Reading an antibody interface on a Streptomyces toxin

An arginine projects from a helix of our target, and the starting antibody gathers its heavy-chain loops around it. The target is a type II toxin-antitoxin system RelE/ParE family toxin from Streptomyces, and the binder is an Fv made of VH and VL. Every structure and binding change here is computed rather than measured, reflecting how a prediction rates each variant's interface.

Target sequence: MAYRIAYASQAETARRRLPAPRRSALDKAMKSTIGTNPYGHGSVEAKPGERDYREATVPSADAIVVYYISAPDVLTITAVKLITF

Starting Fv: VH: EVQLVQSGAEVKKPGESLKISCKGSGYTFTDHSIGWVRQMPGKGLEWMGDIILEDSFTTYSEKFKVQVTISADKSISTAYLQWSSLKASDTAMYYCARGMVDEKSTYQFIYDYWGQGTLVTVSS VL: DIVMTQTPLSLSVTPGQPASISCRSSQSLKIGYYNGYLHWYLQKPGQSPQLLIYKVSNRASGVPDRFSGSGSGTDFTLKISRVEAEDVGVYYCSQDNDLPLTFGQGTKVEIK

Numbering runs sequentially along each chain, without an antibody scheme. The arginine is target Arg17. It forms a salt bridge with VH Asp50, hydrogen-bonds to VH Ser33 and the backbone of VH Tyr107 and Gln108, and lies against VH Ile52, Tyr107 and Phe109. Its neighbour, target Arg16, pairs with VH Asp55. The first VL loop covers a hydrophobic patch formed by target Ile64, Ile83 and Phe85. Each step modifies the parent sequence, meaning the best design so far, and is compared with it.

We begin with VH T106S and VH F109M, which make for a far worse predicted binder. In the parent sequence, VH Thr106 rests on target Leu18, and VH Phe109 on target Thr13 and Arg17. The variant cannot be placed reliably, so we have no new contacts to read. Losing either the methyl group or the flat ring could matter.

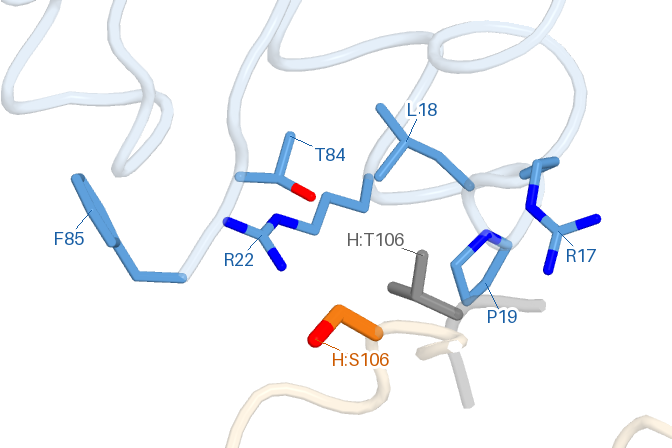
VH T106S near target Leu18, Arg22 and Thr84, with the old side chain gray, the new one orange and the target's residues blue. Each close-up shows one of several predicted models, with close polar atoms joined by dashes; some don't hold up in repeat predictions, and the text doesn't count them.

When VH S33Y and VH I52T are modeled, the complex is destabilized. The positions trade roles at target Arg17: VH Tyr33 packs where serine made a hydrogen bond, and VH Thr52 makes a hydrogen bond where isoleucine packed. Farther off, VH Thr106 gains contacts, while VH Lys104 loses its bonds to target Asp62 and the Phe85 backbone. That rearrangement may contribute to the cost.

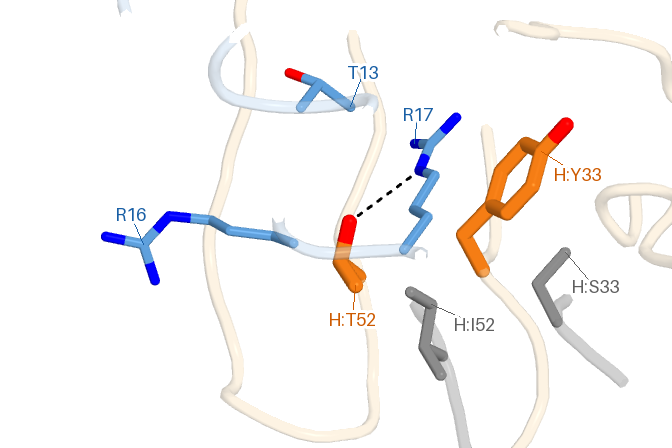
VH S33Y and I52T beside target Thr13, Arg16 and Arg17.

The complex bearing VH I52V and VL D98N is predicted to be about as tight as with the parent sequence. Valine still lies against target Arg17, and VL Asn98 settles onto target Gln10, which the aspartate only grazed. Both replacements are conservative in shape, which may explain the tolerance. Neither is kept.

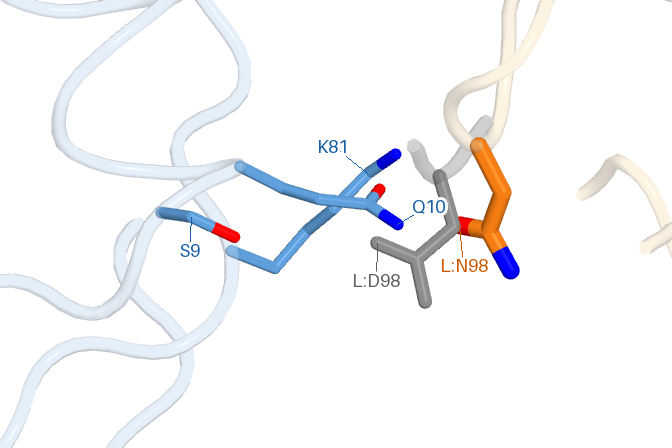
VL D98N with target Ser9, Gln10 and Lys81.

When VH S105G is introduced, predicted binding improves, and this variant becomes the parent sequence. Serine leaned on target Pro19, whereas glycine hardly reaches it. Elsewhere, the VL Leu99 backbone gains a hydrogen bond to target Gln10, and VH Ser33 loses its bond to target Arg17. These contacts do not readily explain the gain; perhaps glycine's backbone freedom lets the loop sit more comfortably.

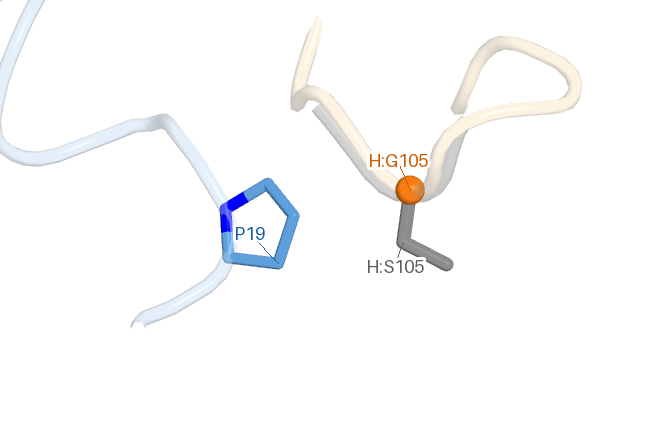
VH S105G next to target Pro19.

Together, VH D55R and VH T106N make for a far worse predicted binder. VH Arg55 gives up the salt bridge to target Arg16, bonds to the target backbone instead, and brings its positive charge near target Arg23. VH Asn106 exchanges packing on target Leu18 for hydrogen bonds to target Arg22, Thr84 and the Phe85 backbone. Repulsion and lost packing are both plausible costs, and the added hydrogen bonds do not rescue the pair.

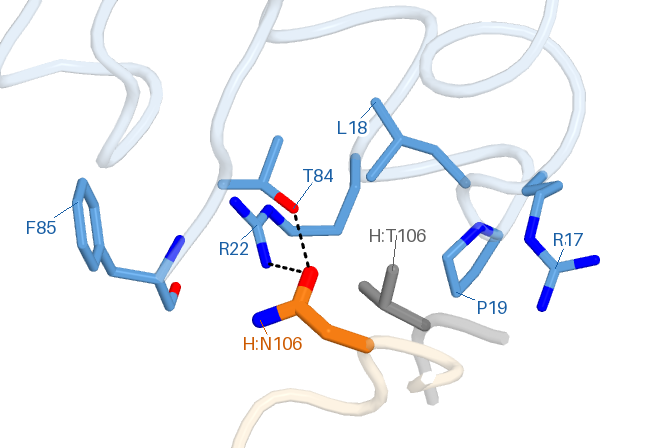
VH T106N among target Leu18, Arg22, Thr84 and Phe85.

When VH F57P and VH K104M are modeled, the complex is strongly destabilized. In the parent sequence, VH Phe57 covers target Thr13 and Arg16, while VH Lys104 pairs with target Asp62 and contacts target Phe85. No trustworthy arrangement emerges for the variant. Proline removes an aromatic surface and constrains the backbone, methionine removes a charge, and either could be responsible.

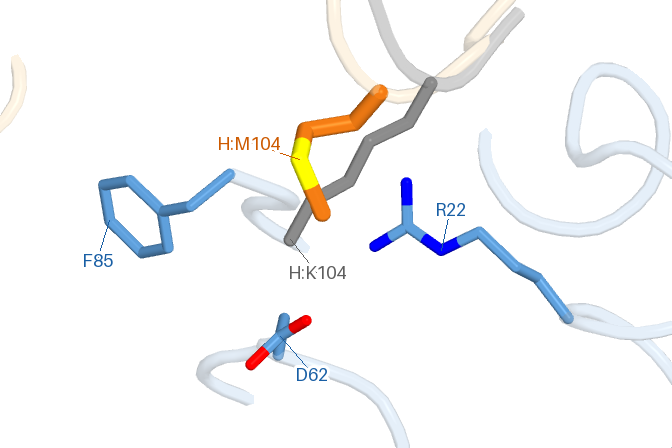
VH K104M with target Arg22, Asp62 and Phe85.

The complex bearing VL Y33F and VL Y37L is expected to be tighter, and both replacements are carried forward. In the parent sequence VL Tyr33 only brushes target Ile64, but phenylalanine packs against target Ile64 and Phe85. VL Leu37 keeps the contact that tyrosine made with target Ile83. Shedding hydroxyl groups plausibly suits this nonpolar patch, although the credit belongs to the pair.

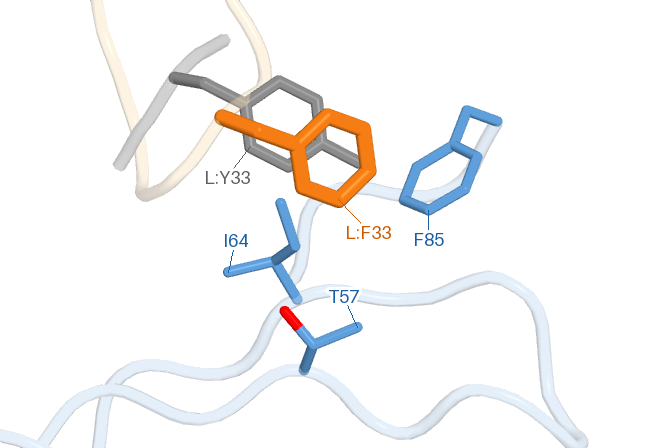
VL Y33F beside target Thr57, Ile64 and Phe85.

When VH T106E and VL Y34M enter the new parent sequence, predicted binding declines. VH Glu106 still touches target Leu18, but its hydrogen bond goes to target Thr84, where threonine's went to target Arg22. VL Met34 retains target Ile83 and Phe85 and adds Ile64. The cost may be indirect, since VL Asn97 and Asp98 lose hydrogen bonds to target Gln10, and VH Lys104 stops packing against target Phe85.

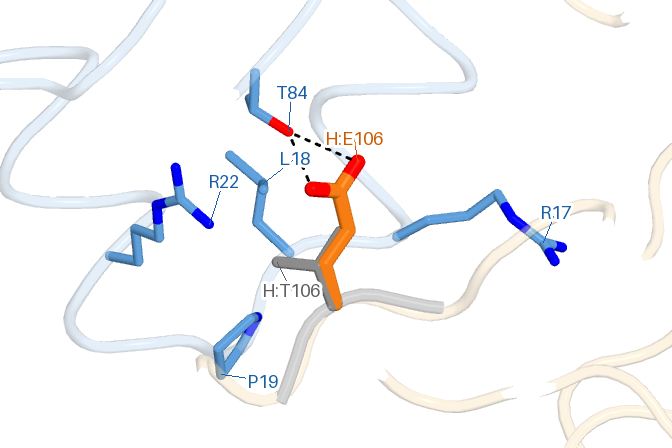
VH T106E near target Leu18, Arg22 and Thr84.

On its own, VH D55L makes for a worse predicted binder. Aspartate formed a salt bridge with target Arg16, which leucine scarcely contacts. The two side chains branch similarly, so the likely problem is that leucine offers the arginine no polar partner.

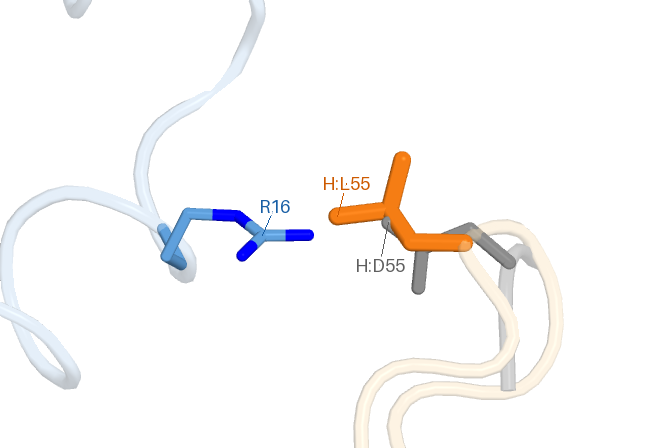
VH D55L and target Arg16.

When VL Y34I is modeled, the complex is essentially unaffected, and the parent sequence stays. Isoleucine preserves the tyrosine's packing against target Ile83 and Phe85 and also reaches target Ile64, so a ring seems dispensable here. This casts some suspicion on VH T106E in the earlier pair, though isoleucine is not methionine.

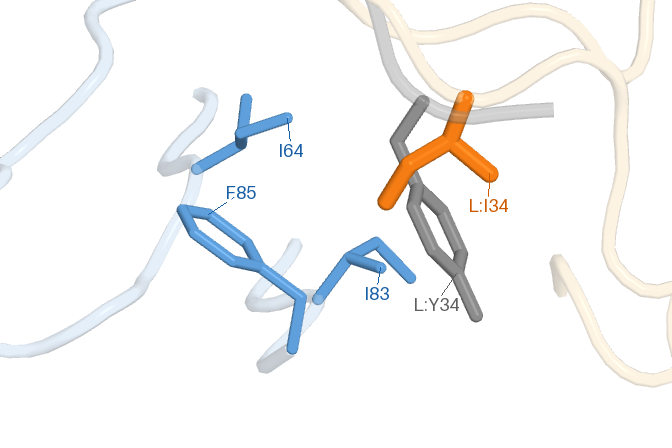
VL Y34I with target Ile64, Ile83 and Phe85.

The complex bearing VL G32D is predicted to be looser. The backbone hydrogen bond to target Glu55 survives, but the new carboxylate sits near that same acidic residue. VL Asp32 also presses on target Ile64, while VL Phe33 loses its hold on target Ile64 and Phe85. Both repulsion and crowding may contribute.

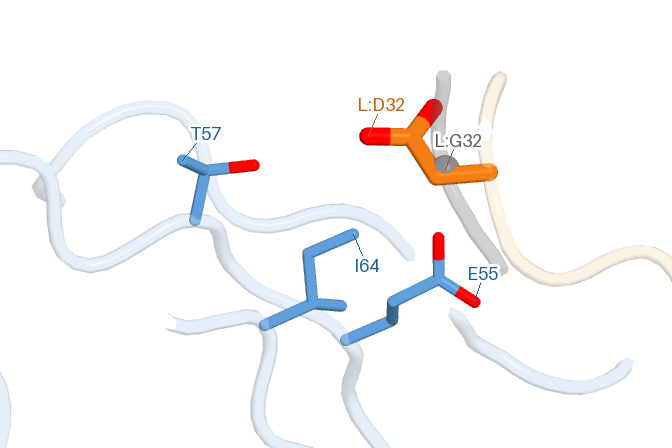
VL G32D near target Glu55, Thr57 and Ile64.

When VH G105M and VL L99H are introduced, predicted binding declines sharply. Methionine fills out the contact with target Pro19 that glycine hardly made. Histidine keeps leucine's packing against target Gln10 and Thr13 but loses the backbone hydrogen bond to Gln10. VL Asn97 and Asp98 lose their bonds to that glutamine too, and the VL Asp98 salt bridge to target Lys81 breaks. A less flexible VH loop or a disturbed VL network could account for the result.

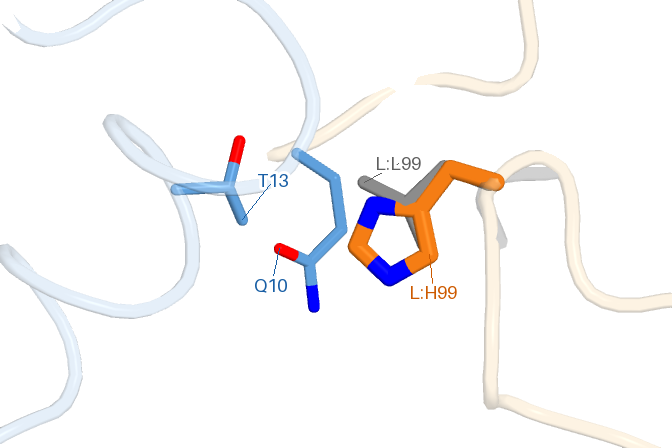
VL L99H beside target Gln10 and Thr13.

The complex bearing VH K104R and VL N97F is expected to be tighter, and this variant becomes the parent sequence. VH Arg104 keeps lysine's bonds to target Asp62 and the Phe85 backbone, and now packs against target Arg22 despite their like charges. VL Phe97 trades a backbone hydrogen bond to target Gln10 for one to target Lys81, and lies against that lysine. Broader packing may outweigh the hydrogen bonds lost elsewhere, but neither replacement is tested alone.

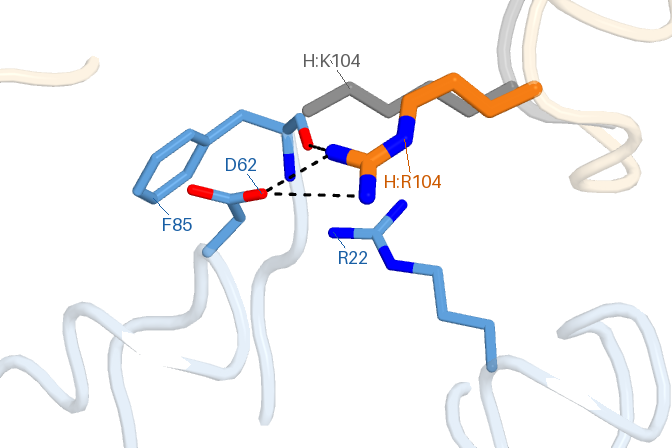
VH K104R among target Arg22, Asp62 and Phe85.

The replacement VH D50I makes for a far worse predicted binder. It removes the salt bridge to target Arg17, and the variant has no dependable docked structure. A reasonable inference is that an arginine so enclosed by the antibody needs a countercharge, which isoleucine cannot supply.

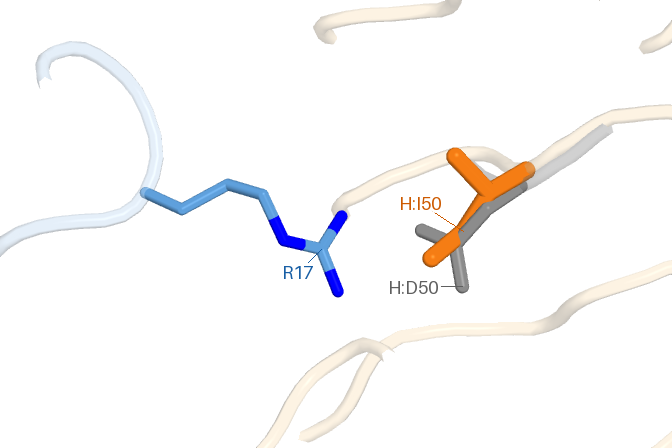
VH D50I laid onto the parent sequence's pose, with target Arg17.

When VH I52V is modeled alone, the complex is about as stable as before, and isoleucine stays. Valine maintains the packing against target Arg17, suggesting that isoleucine's extra carbon adds little.

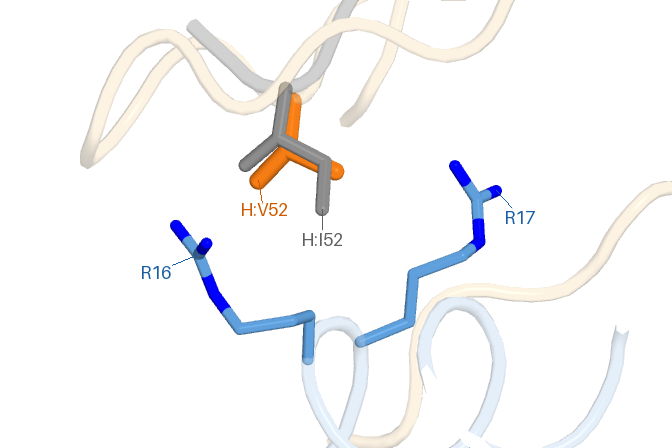
VH I52V next to target Arg16 and Arg17.

The complex bearing VH D55Q is predicted to differ little in strength, so the replacement is not kept. In place of the salt bridge, glutamine hydrogen-bonds to the side chain and backbone of target Arg16. Compare this with leucine: the position appears to need a suitable polar partner for the arginine, but not necessarily a charged one.

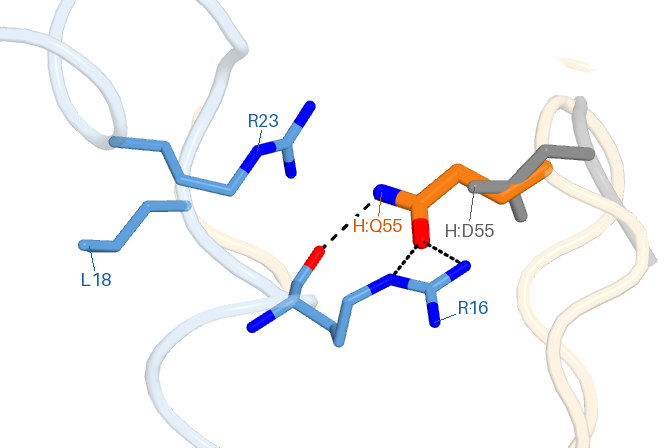
VH D55Q with target Arg16, Leu18 and Arg23.

The best design overall carries VH K104R and S105G with VL Y33F, Y37L and N97F. It is predicted to bind far better than the start, with a confidently modeled interface.

Final Fv: VH: EVQLVQSGAEVKKPGESLKISCKGSGYTFTDHSIGWVRQMPGKGLEWMGDIILEDSFTTYSEKFKVQVTISADKSISTAYLQWSSLKASDTAMYYCARGMVDERGTYQFIYDYWGQGTLVTVSS VL: DIVMTQTPLSLSVTPGQPASISCRSSQSLKIGFYNGLLHWYLQKPGQSPQLLIYKVSNRASGVPDRFSGSGSGTDFTLKISRVEAEDVGVYYCSQDFDLPLTFGQGTKVEIK

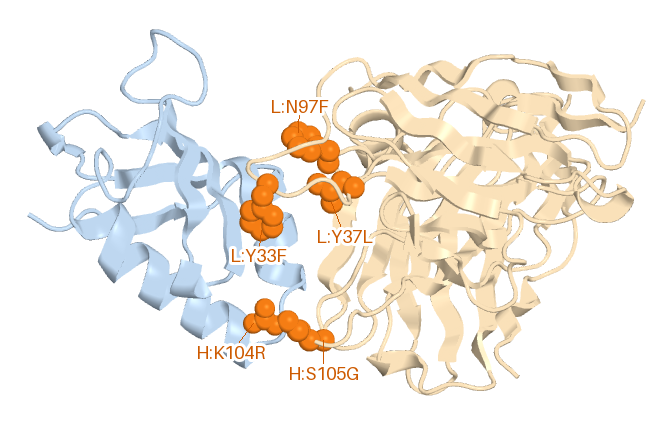
The whole final complex, with the target pale blue, the binder pale orange and the side chains that differ from the start as orange spheres.

What does this target want from a binder? The predictions favor enclosing target Arg17 with an aspartate at VH 50, a branched aliphatic residue at VH 52 and the backbone of VH 107 and 108. Target Arg16 is best met by a hydrogen-bond acceptor, aspartate or glutamine, at VH 55. Glycine is favored at VH 105. VH Phe57, Thr106 and Phe109 seem worth preserving, as does a positive residue at VH 104 facing target Asp62, although the evidence for these comes only from paired replacements.

On the VL side, the predictions favor hydrophobic cover for target Ile64, Ile83 and Phe85: Phe33 together with Leu37, tyrosine or isoleucine at 34, and glycine retained at 32. They also favor VL Phe97 against target Lys81 when combined with VH Arg104. They argue against nonpolar replacements for the acids at VH 50 and 55, against an acid beside target Glu55 and, more tentatively, against a positive charge at VH 55 or a histidine at VL 99.